A lone tryptophan sits at one edge of this site, which otherwise offers exposed strands, polar loops and a helical patch of hydrophobic and acidic side chains. The target is enhanced serine sensitivity protein SseB from Lachnospiraceae, or possibly one domain of it.

Target sequence: MNINEPISNPKLVSAIEGLSNNNATQQKFFEELAQAKLLCPADIQLQNSTRDGKEIVVGEGSSISVKHIEDTEGNKFLMAFTDWKELYKWNSSKEQQTVIFGYKDFQSIMKEARDVYSGIVINPFGANIVITLPMLDGLENDCIIKKEEQVLIGIPAEYPTELINNLCIYFDKEKSVDKAFLLWMVRGEEGSYLLILDSKEDPNILYPRIGNFCSRFLKDKMLDIVSANSDFGKNVIKEHKSFYERD

Starting minibinder, 63 residues: MSETFRLTILVRQRNDDEEEEGTLTLDLERDDEQDEDGDVRFRIVSAEGDIDLSAGAKLEAAQ

Here is the predicted structure of the unmutated complex.
């Protein structure tokens, strides 16, 4: 990387512009992502530091944190930008500290913080490309979809009776789920079940547990879980009936 | 078991009308405390670089 030139990532930007459900465009995107160096807003604090040759003796309380953004479900993602033009859409201040991370740097950070972060998002105020933890680890083959694609919500054409019956049994044993809604979500040409939960329990604890329970009943379908108290969840449930209610 | 991990970052420091660019290699440990904004904090255990950090200087990304 040439330190004297602004970060621009033209090959990755071109791959993002060409991204589609086609396997070749998906593979090209991941190949370019693996080579990219991205701007990440951060806060770096060095307390009472002194220099001894090349070594810097840092004072107690010195720290770095990388800025995040949340989706409508409260999932946290580290922000990454292909260039300063994209970063300025988020924050136009020239005083914003940044770090430059490659793909391996994101993997290293996520090893230490996957209990908080759900992944990274590239150009959140542009193409808005989300890379989840499984995608970062190379364990998931799902296609990446640009956020500008329309999301459609409906009722499943084939009612998943086995899934619903087992969820009701599960919720009767769980004391924390008050209401549940099951819908069908379509993004481009891919569909998933959308499970919307009204619960007092922390979603970061509850949702993975429910997802693991559901996995054996999903067959070849995907599942997304959303809080009924989120903006998205509130809007969706206004026009739909629950399949489960306590009392 | 906490382990340190290492990141090398590109930084720019501005002192009055002068700018310095360089690399800073950090040894980091996860801090249990999060920032007020909910960002995960990493404590800097040690640092190495060829840039002369001064108190109050602003660190910026390389171009």
């Amino acid at each position: 990387m040439n330190i004297n030139e602004p970060i621009s990532n033209p090959k990755l930007v071109s791959a993002i512009e060409g991204l589609s459900n086609n396997n070749a465009t998906q593979q090209k995107f991941f190949e370019e992502l693996a080579q990219a160096k991205l701007l990440c807003p951060a806060d770096i604090q060095l307390q009472n530091s002194t220099r001894d040759g090349k070594e810097i003796v840092v004072g107690e309380g010195s720290s770095i944190s990388v800025k995040h953004i949340e989706d409508t479900e409260g999932n946290k993602f580290l922000m990454a930008f292909t260039d300063w033009k994209e970063l300025y859409k988020w924050n136009s201040s020239k005083e914003q500290q940044t770090v430059i991370f490659g793909y391996k740097d994101f993997q290293s950070i996520m090893k230490e913080a996957r209990d908080v972060y759900s992944g990274i998002v590239i150009n959140p105020f542009g193409a808005n490309i989300v890379i989840t933890l499984p995608m970062l680890d190379g364990l998931e083959n799902d296609c990446i979809i640009k956020k500008e694609e329309q999301v459609l919500i409906g009722i499943p054409a084939e009612y998943p009776t086995e899934l619903i019956n087992n969820l009701c049994i599960y919720f009767d044993k769980e004391k924390s789920v008050d209401k549940a809604f099951l819908l069908w979500m379509v993004r481009g040409e891919e569909g998933s079940y959308l499970l919307i939960l009204d619960s007092k329990e922390d979603p970061n604890i509850l949702y993975p547990r429910i997802g693991n329970f559901c996995s054996r009943f999903l067959k070849d379908k995907m599942l997304d879980i959303v809080s009924a108290n989120s903006d998205f969840g509130k809007n969706v449930i206004k026009e739909h009936k629950s399949f489960y209610e306590r009392d | 078991m906490s382990e340190t991990f290492r990141l090398t970052i590109l930084v720019r420091q501005r002192n009055d009308d002068e700018e310095e660019e360089g690399t800073l290699t950090l040894d980091l440990e996860r801090d249990d405390e999060q920032d007020e904004d909910g960002d995960v904090r990493f404590r800097i255990v040690s640092a190495e670089g060829d840039i002369d950090l001064s108190a109050g200087a602003k660190l910026e990304a390389a171009q």

None of these binders was made or assayed; all structures and binding effects are computed. Each trial applies several mutations to the template, meaning the best design so far, so pinning an outcome on one of them is an inference. Mutations are always in the binder, and target residues are labelled as such.

Trial 1 combines Glu21→Arg, Val45→Leu and Glu60→Phe, and predicted affinity is higher. On the binder's fourth strand, Glu60 only grazes the target, whereas Phe60 lies against target Glu95, Gln96 and Gln97. A broad, neutral ring plausibly suits that loop better than another acid. Arg21 adds a hydrogen bond to target Asn4, while Leu45 finds no lasting partner. All three enter the template.

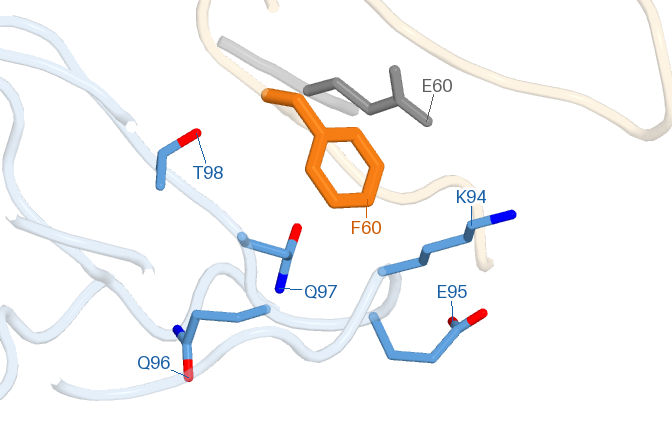
Glu60→Phe beside target Lys94 through Thr98, with the old side chain gray, the new one orange and target residues blue. Throughout, dashed lines are the polar contacts of just the one model drawn; the text goes by what most predictions agree on, which may be fewer bonds.

Trial 2, with Leu10→Val, Lys58→Met and Phe60→Ser, ranks lower. Serine is too small to cover the loop as the ring does, and Met58 hardly reaches target Gln97, where the lysine rests. On the first strand, Val10 trades target Met1 and Ile3 for target Ile100. The template stands.

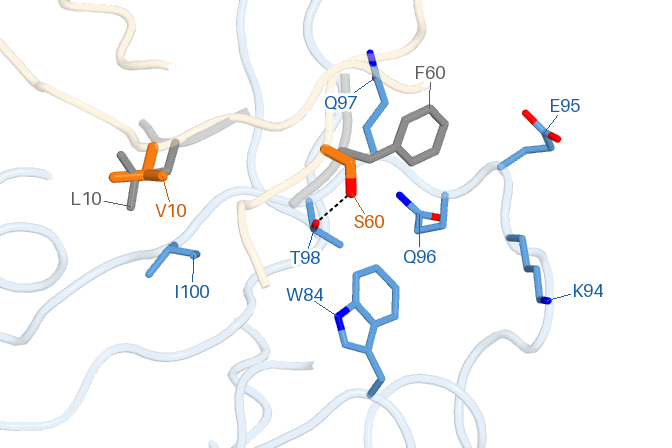
Leu10→Val and Phe60→Ser, with target Trp84, Glu95, Gln97 and Ile100.

Trial 3 brings Arg14→Gln, Leu53→Phe and Leu59→Phe, a set predicted to be harmless but not carried forward. Both rings keep the leucines' partners: target Leu46 and Ile56 for Phe53, target Ile44 and Leu46 for Phe59. This hydrophobic surface seems to accept extra bulk. Gln14 gives up a hydrogen bond to the backbone of target Lys94.

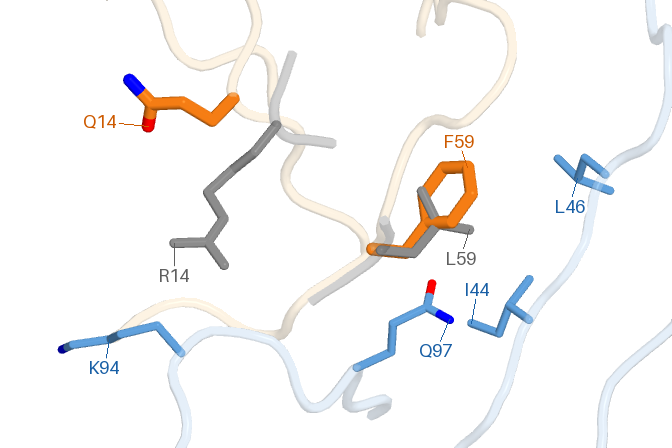
Leu59→Phe and Arg14→Gln, with target Ile44, Leu46, Lys94 and Gln97.

In trial 4, Ile44→Ser, Glu48→Gln and Ala57→Val are strongly disfavored by the calculation. Binder Ile44, on the third strand, covers target Val58, Ser62 and Ser63; serine keeps the backbone pairing but touches only target Ser62. Gln48 lets go of target Lys54, Val57 stays unengaged, and the binder repositions. Lost hydrophobic cover is a likely contributor.

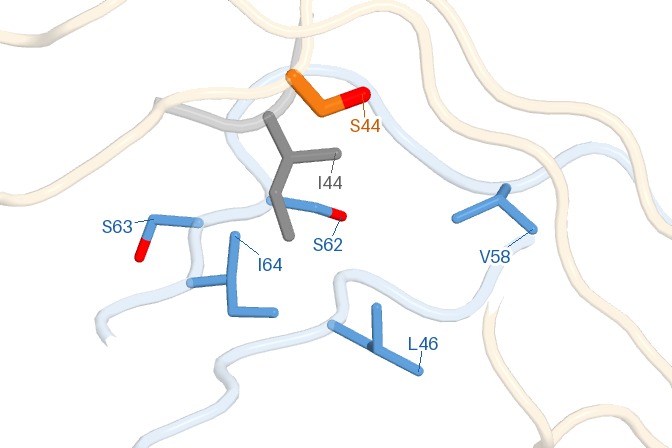
Ile44→Ser among target Val58, Ser62, Ser63 and Ile64.

Trial 5 tries Phe5→His, Ile51→Gln and Leu59→Thr, and predicted affinity is much lower. Thr59 loses the packing against target Ile44 and Leu46, along with backbone bonds to target Gln97 and Thr98. His5 hydrogen-bonds to target Glu112 but leaves target Ser108 and Ile109, while Gln51 gains a backbone bond with target Arg51. The new polar contacts apparently cannot compensate.

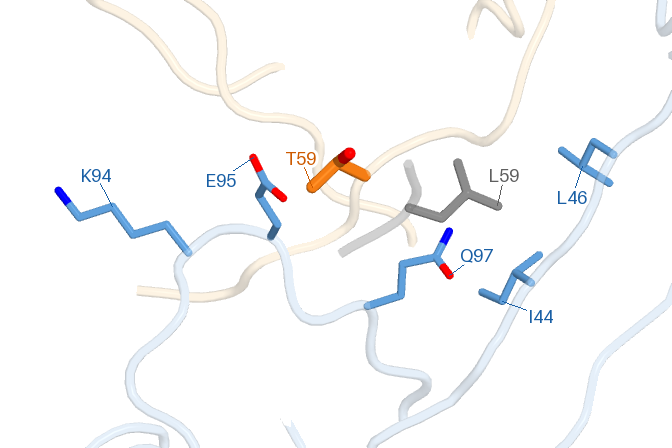
Leu59→Thr near target Ile44, Leu46 and Gln97.

Trial 6 makes Phe5→Tyr, Glu48→Asp and Ala61→Leu, and the design ranks far lower. Leu61 reaches the tryptophan, target Trp84, but loses the backbone bond to target Thr98, suggesting that bulk here pries the strands apart. Tyr5 no longer rests on target Glu112, and the shorter Asp48 only skims target Lys54.

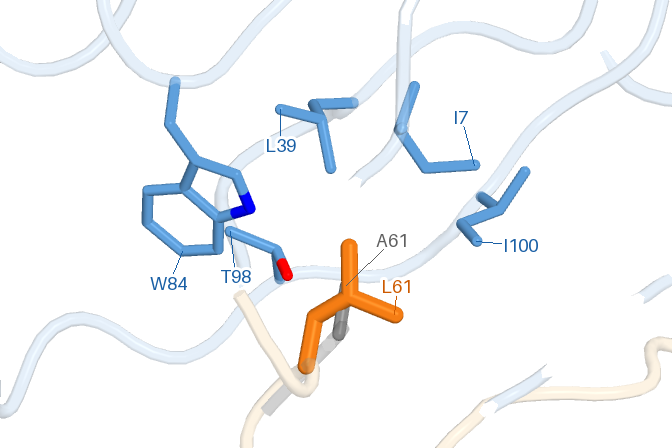
Ala61→Leu beside target Trp84, Thr98 and Ile100.

Trial 7's mutations, Arg30→Tyr, Glu48→Asn and Ala62→Val, are predicted to be harmful. Tyr30 lies against the target helix but cannot reproduce arginine's salt bridge to target Asp115. Near the binder's tail, Val62 touches target Ile3 and drops a backbone bond with target Trp84. Asn48 moves from target Lys54 to target Glu55.

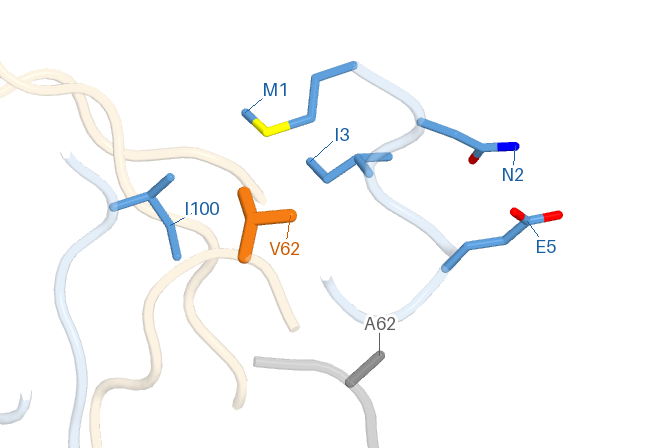
Ala62→Val near target Met1, Ile3 and Glu5, with the old binder overlaid on the new pose.

With Arg21→Asp, Phe42→Leu and Ala55→Ile in trial 8, predicted affinity is far lower. Leu42 preserves the third strand's pairing with target Ile64 but no longer reaches target Ile109, so the ring may be needed to span strand and helix. Asp21 loses the bond to target Asn4, and Ile55 leaves target Asn48.

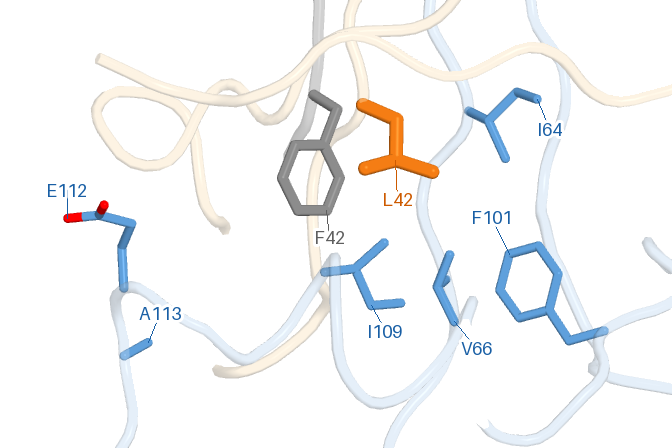
Phe42→Leu among target Ile64, Val66, Ile109 and Glu112.

Trial 9 introduces Leu10→Asp, Gln13→Arg and Asp39→Asn, and the calculation favors them. In a binder loop, Asn39 keeps hydrogen bonding to target His68 while giving up a salt bridge to target Lys67. Asp10 abandons target Met1 and Ile3, and position 13 remains unengaged. These local changes do not explain the gain, though elsewhere binder Ala61 settles onto target Thr98 and Val99, and binder Gln63 pairs with target Ile7. This becomes the template.

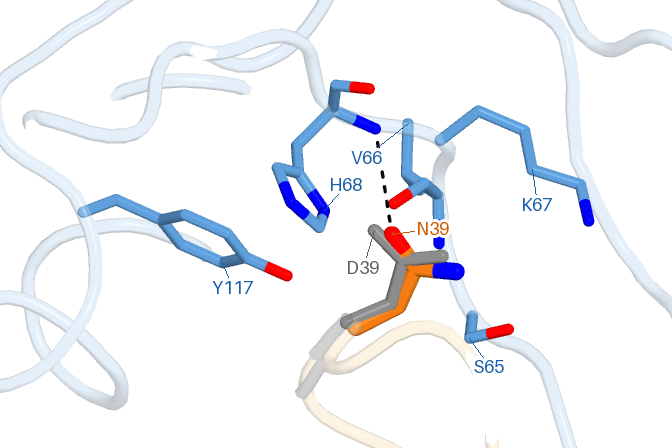
Asp39→Asn beside target Lys67, His68 and Tyr117.

Trial 10, carrying Arg21→Gln, Gln34→Tyr and Ala57→Met, ranks lower. Gln21 now rests on target Asn4 and Tyr34 on target Val116, while Met57 stays marginal. Hydrogen bonds to target Lys76, Lys94 and Glu112 disappear elsewhere, perhaps outweighing the added packing.

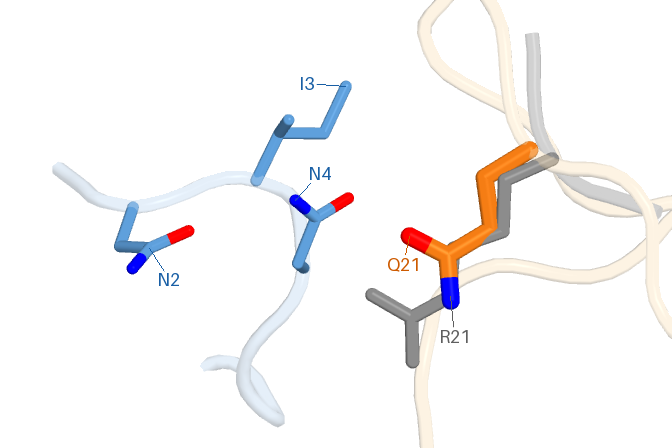
Arg21→Gln near target Asn2, Ile3 and Asn4.

Trial 11 applies Ser2→Lys, Val40→Thr and Lys58→Leu, which are predicted to be very harmful. Binder Val40 nestles against target Ala113, Val116 and Tyr117. Threonine has nearly the same shape, yet retains only the tyrosine, to which it adds a hydrogen bond. A hydroxyl probably suits this nonpolar patch poorly. Leu58 adds contact with target Glu95, and Lys2 has no stable partner.

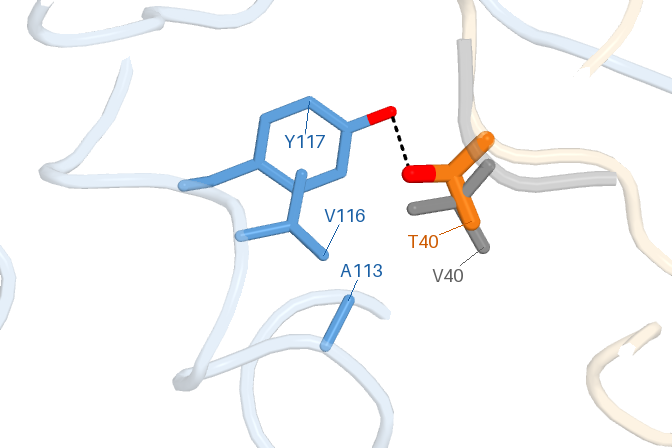
Val40→Thr with target Ala113, Val116 and Tyr117.

In trial 12, Arg14→Trp, Asp37→Leu and Phe60→Arg give a much lower predicted affinity. The first two remove salt bridges to target Glu95 and Lys67, respectively. Arg60 turns to target Trp84 and leaves the loop that phenylalanine covers. Any of these losses could matter.

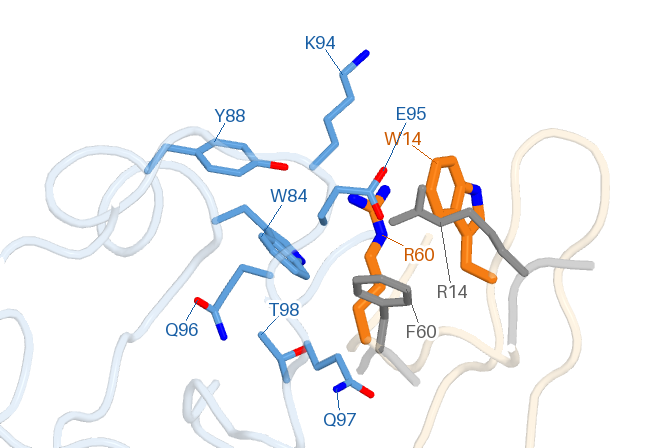
Phe60→Arg and Arg14→Trp, with target Trp84, Lys94, Glu95 and Gln97.

Trial 13 uses Asp10→Ile, Phe60→Glu and Ala62→Ser, and is heavily disfavored by the calculation. Glu60 replaces the ring's packing with a negative charge near target Glu95, a likely repulsion, and binder Leu59 stops pairing with target Thr98. Ser62 remains peripheral. Ile10 gains target Met1, Ile3 and Ile100 without rescuing the design.

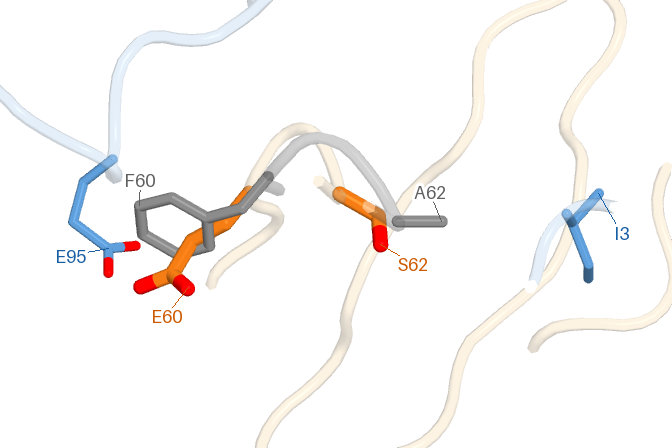
Phe60→Glu and Ala62→Ser near target Ile3 and Glu95, with the old binder overlaid on the new pose.

Trial 14 makes Asp10→Tyr, Asp35→Thr and Phe60→Gln, and ranks far lower. Neutral Gln60 also fails to cover the loop, so charge alone seems not to be the issue there. Thr35 removes a like-charge approach to target Asp43 but sacrifices a hydrogen bond to target Ser65. Tyr10 gains contact with target Met1, Ile3 and Ile100.

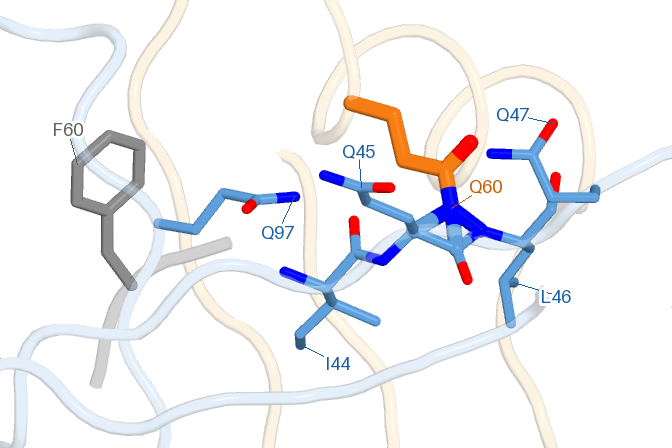
Phe60→Gln near target Ile44, Leu46 and Gln97, with the old binder overlaid on the new pose.

For trial 15, with Arg30→Asn, Leu59→Thr and Phe60→Leu, predicted affinity is much lower. Thr59 again loses both packing and backbone bonds, Leu60 contacts target Ile44 instead of the loop, and Asn30 lacks the salt bridge to target Asp115. The binder sits differently, possibly because separate anchors loosen together.

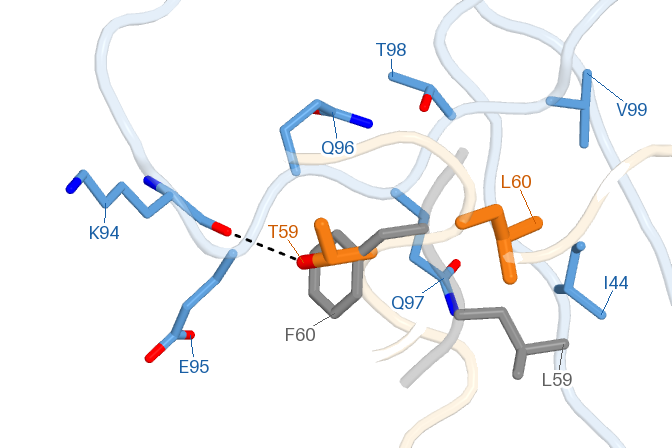
Phe60→Leu and Leu59→Thr, with target Ile44 and Lys94 through Val99.

Trial 16 combines Asp10→Leu, Arg21→Glu and Gln34→Pro, and the calculation disfavors it. The first two restore starting residues: Leu10 covers target Met1, Ile3 and Ile100, while position 21 stays marginal. Pro34 makes no lasting contact and may distort its loop, since binder Gly38 loses its bond to target Lys76. The contacts leave the cause uncertain.

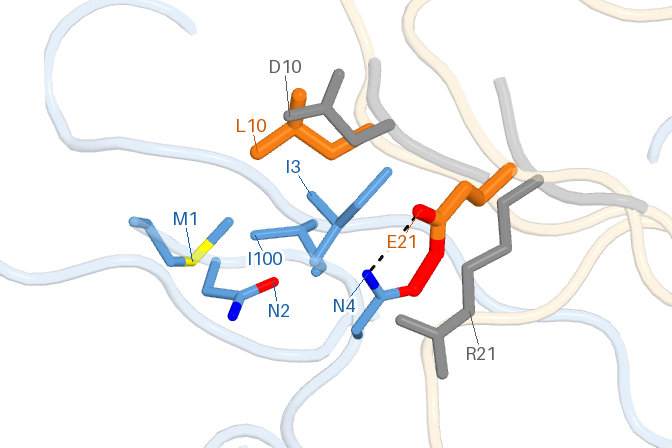
Asp10→Leu and Arg21→Glu, with target Met1, Ile3, Asn4 and Ile100.

Trial 17 tries Arg41→Gln, Asp50→Val and Leu59→Ser, together predicted to be very harmful. Ser59 retains neither the packing against target Ile44 nor the backbone bonds to target Gln97 and Thr98, and the binder moves. Gln41 loosens from target Ser63, while position 50 stays peripheral. As with threonine, a small polar residue at 59 seems unable to hold the strand down.

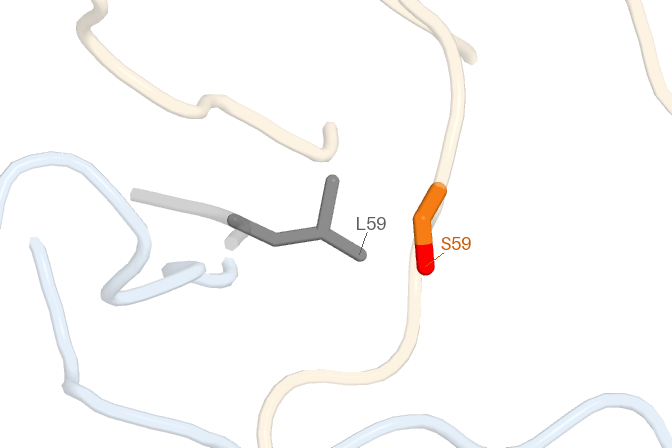
Leu59→Ser, with the old binder overlaid on the new pose and no target residue near enough to show.

The best design overall is the template from trial 9, which ranks far higher than the start. It carries Glu21→Arg, Val45→Leu and Glu60→Phe, plus Leu10→Asp, Gln13→Arg and Asp39→Asn.

Final sequence: MSETFRLTIDVRRRNDDEEERGTLTLDLERDDEQDEDGNVRFRILSAEGDIDLSAGAKLFAAQ

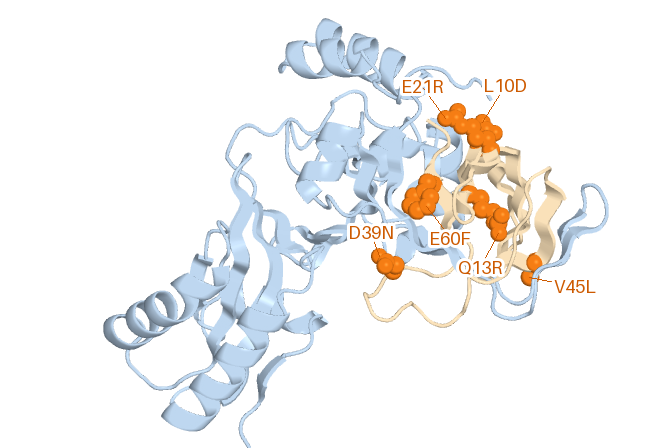
The final complex, with the target pale blue, the binder pale orange and side chains that differ from the start as orange spheres.

For this target, the predictions favor backbone pairing with its exposed strands, backed by hydrophobic side chains. The most repeated evidence concerns the binder's fourth strand: leucine or phenylalanine at 59 against target Ile44, and phenylalanine at 60 across target Glu95 to Gln97. With thinner support, they favor binder Phe5, Val40 and Phe42 against the helical patch, binder Ile44 over target Val58, and a small alanine at 61. Around that core, they favor keeping binder Arg30 and Asp37 opposite target Asp115 and Lys67, and hydrogen bonding from position 39 to target His68.

The calculations disfavor designs with small polar residues at binder positions 40, 44 or 59, leucine at 42 or 61, or any of the tested replacements for Phe60. Extra packing from position 10 never offsets the accompanying losses, so preserve the strand pairing and its hydrophobic cover before chasing contacts at the rim.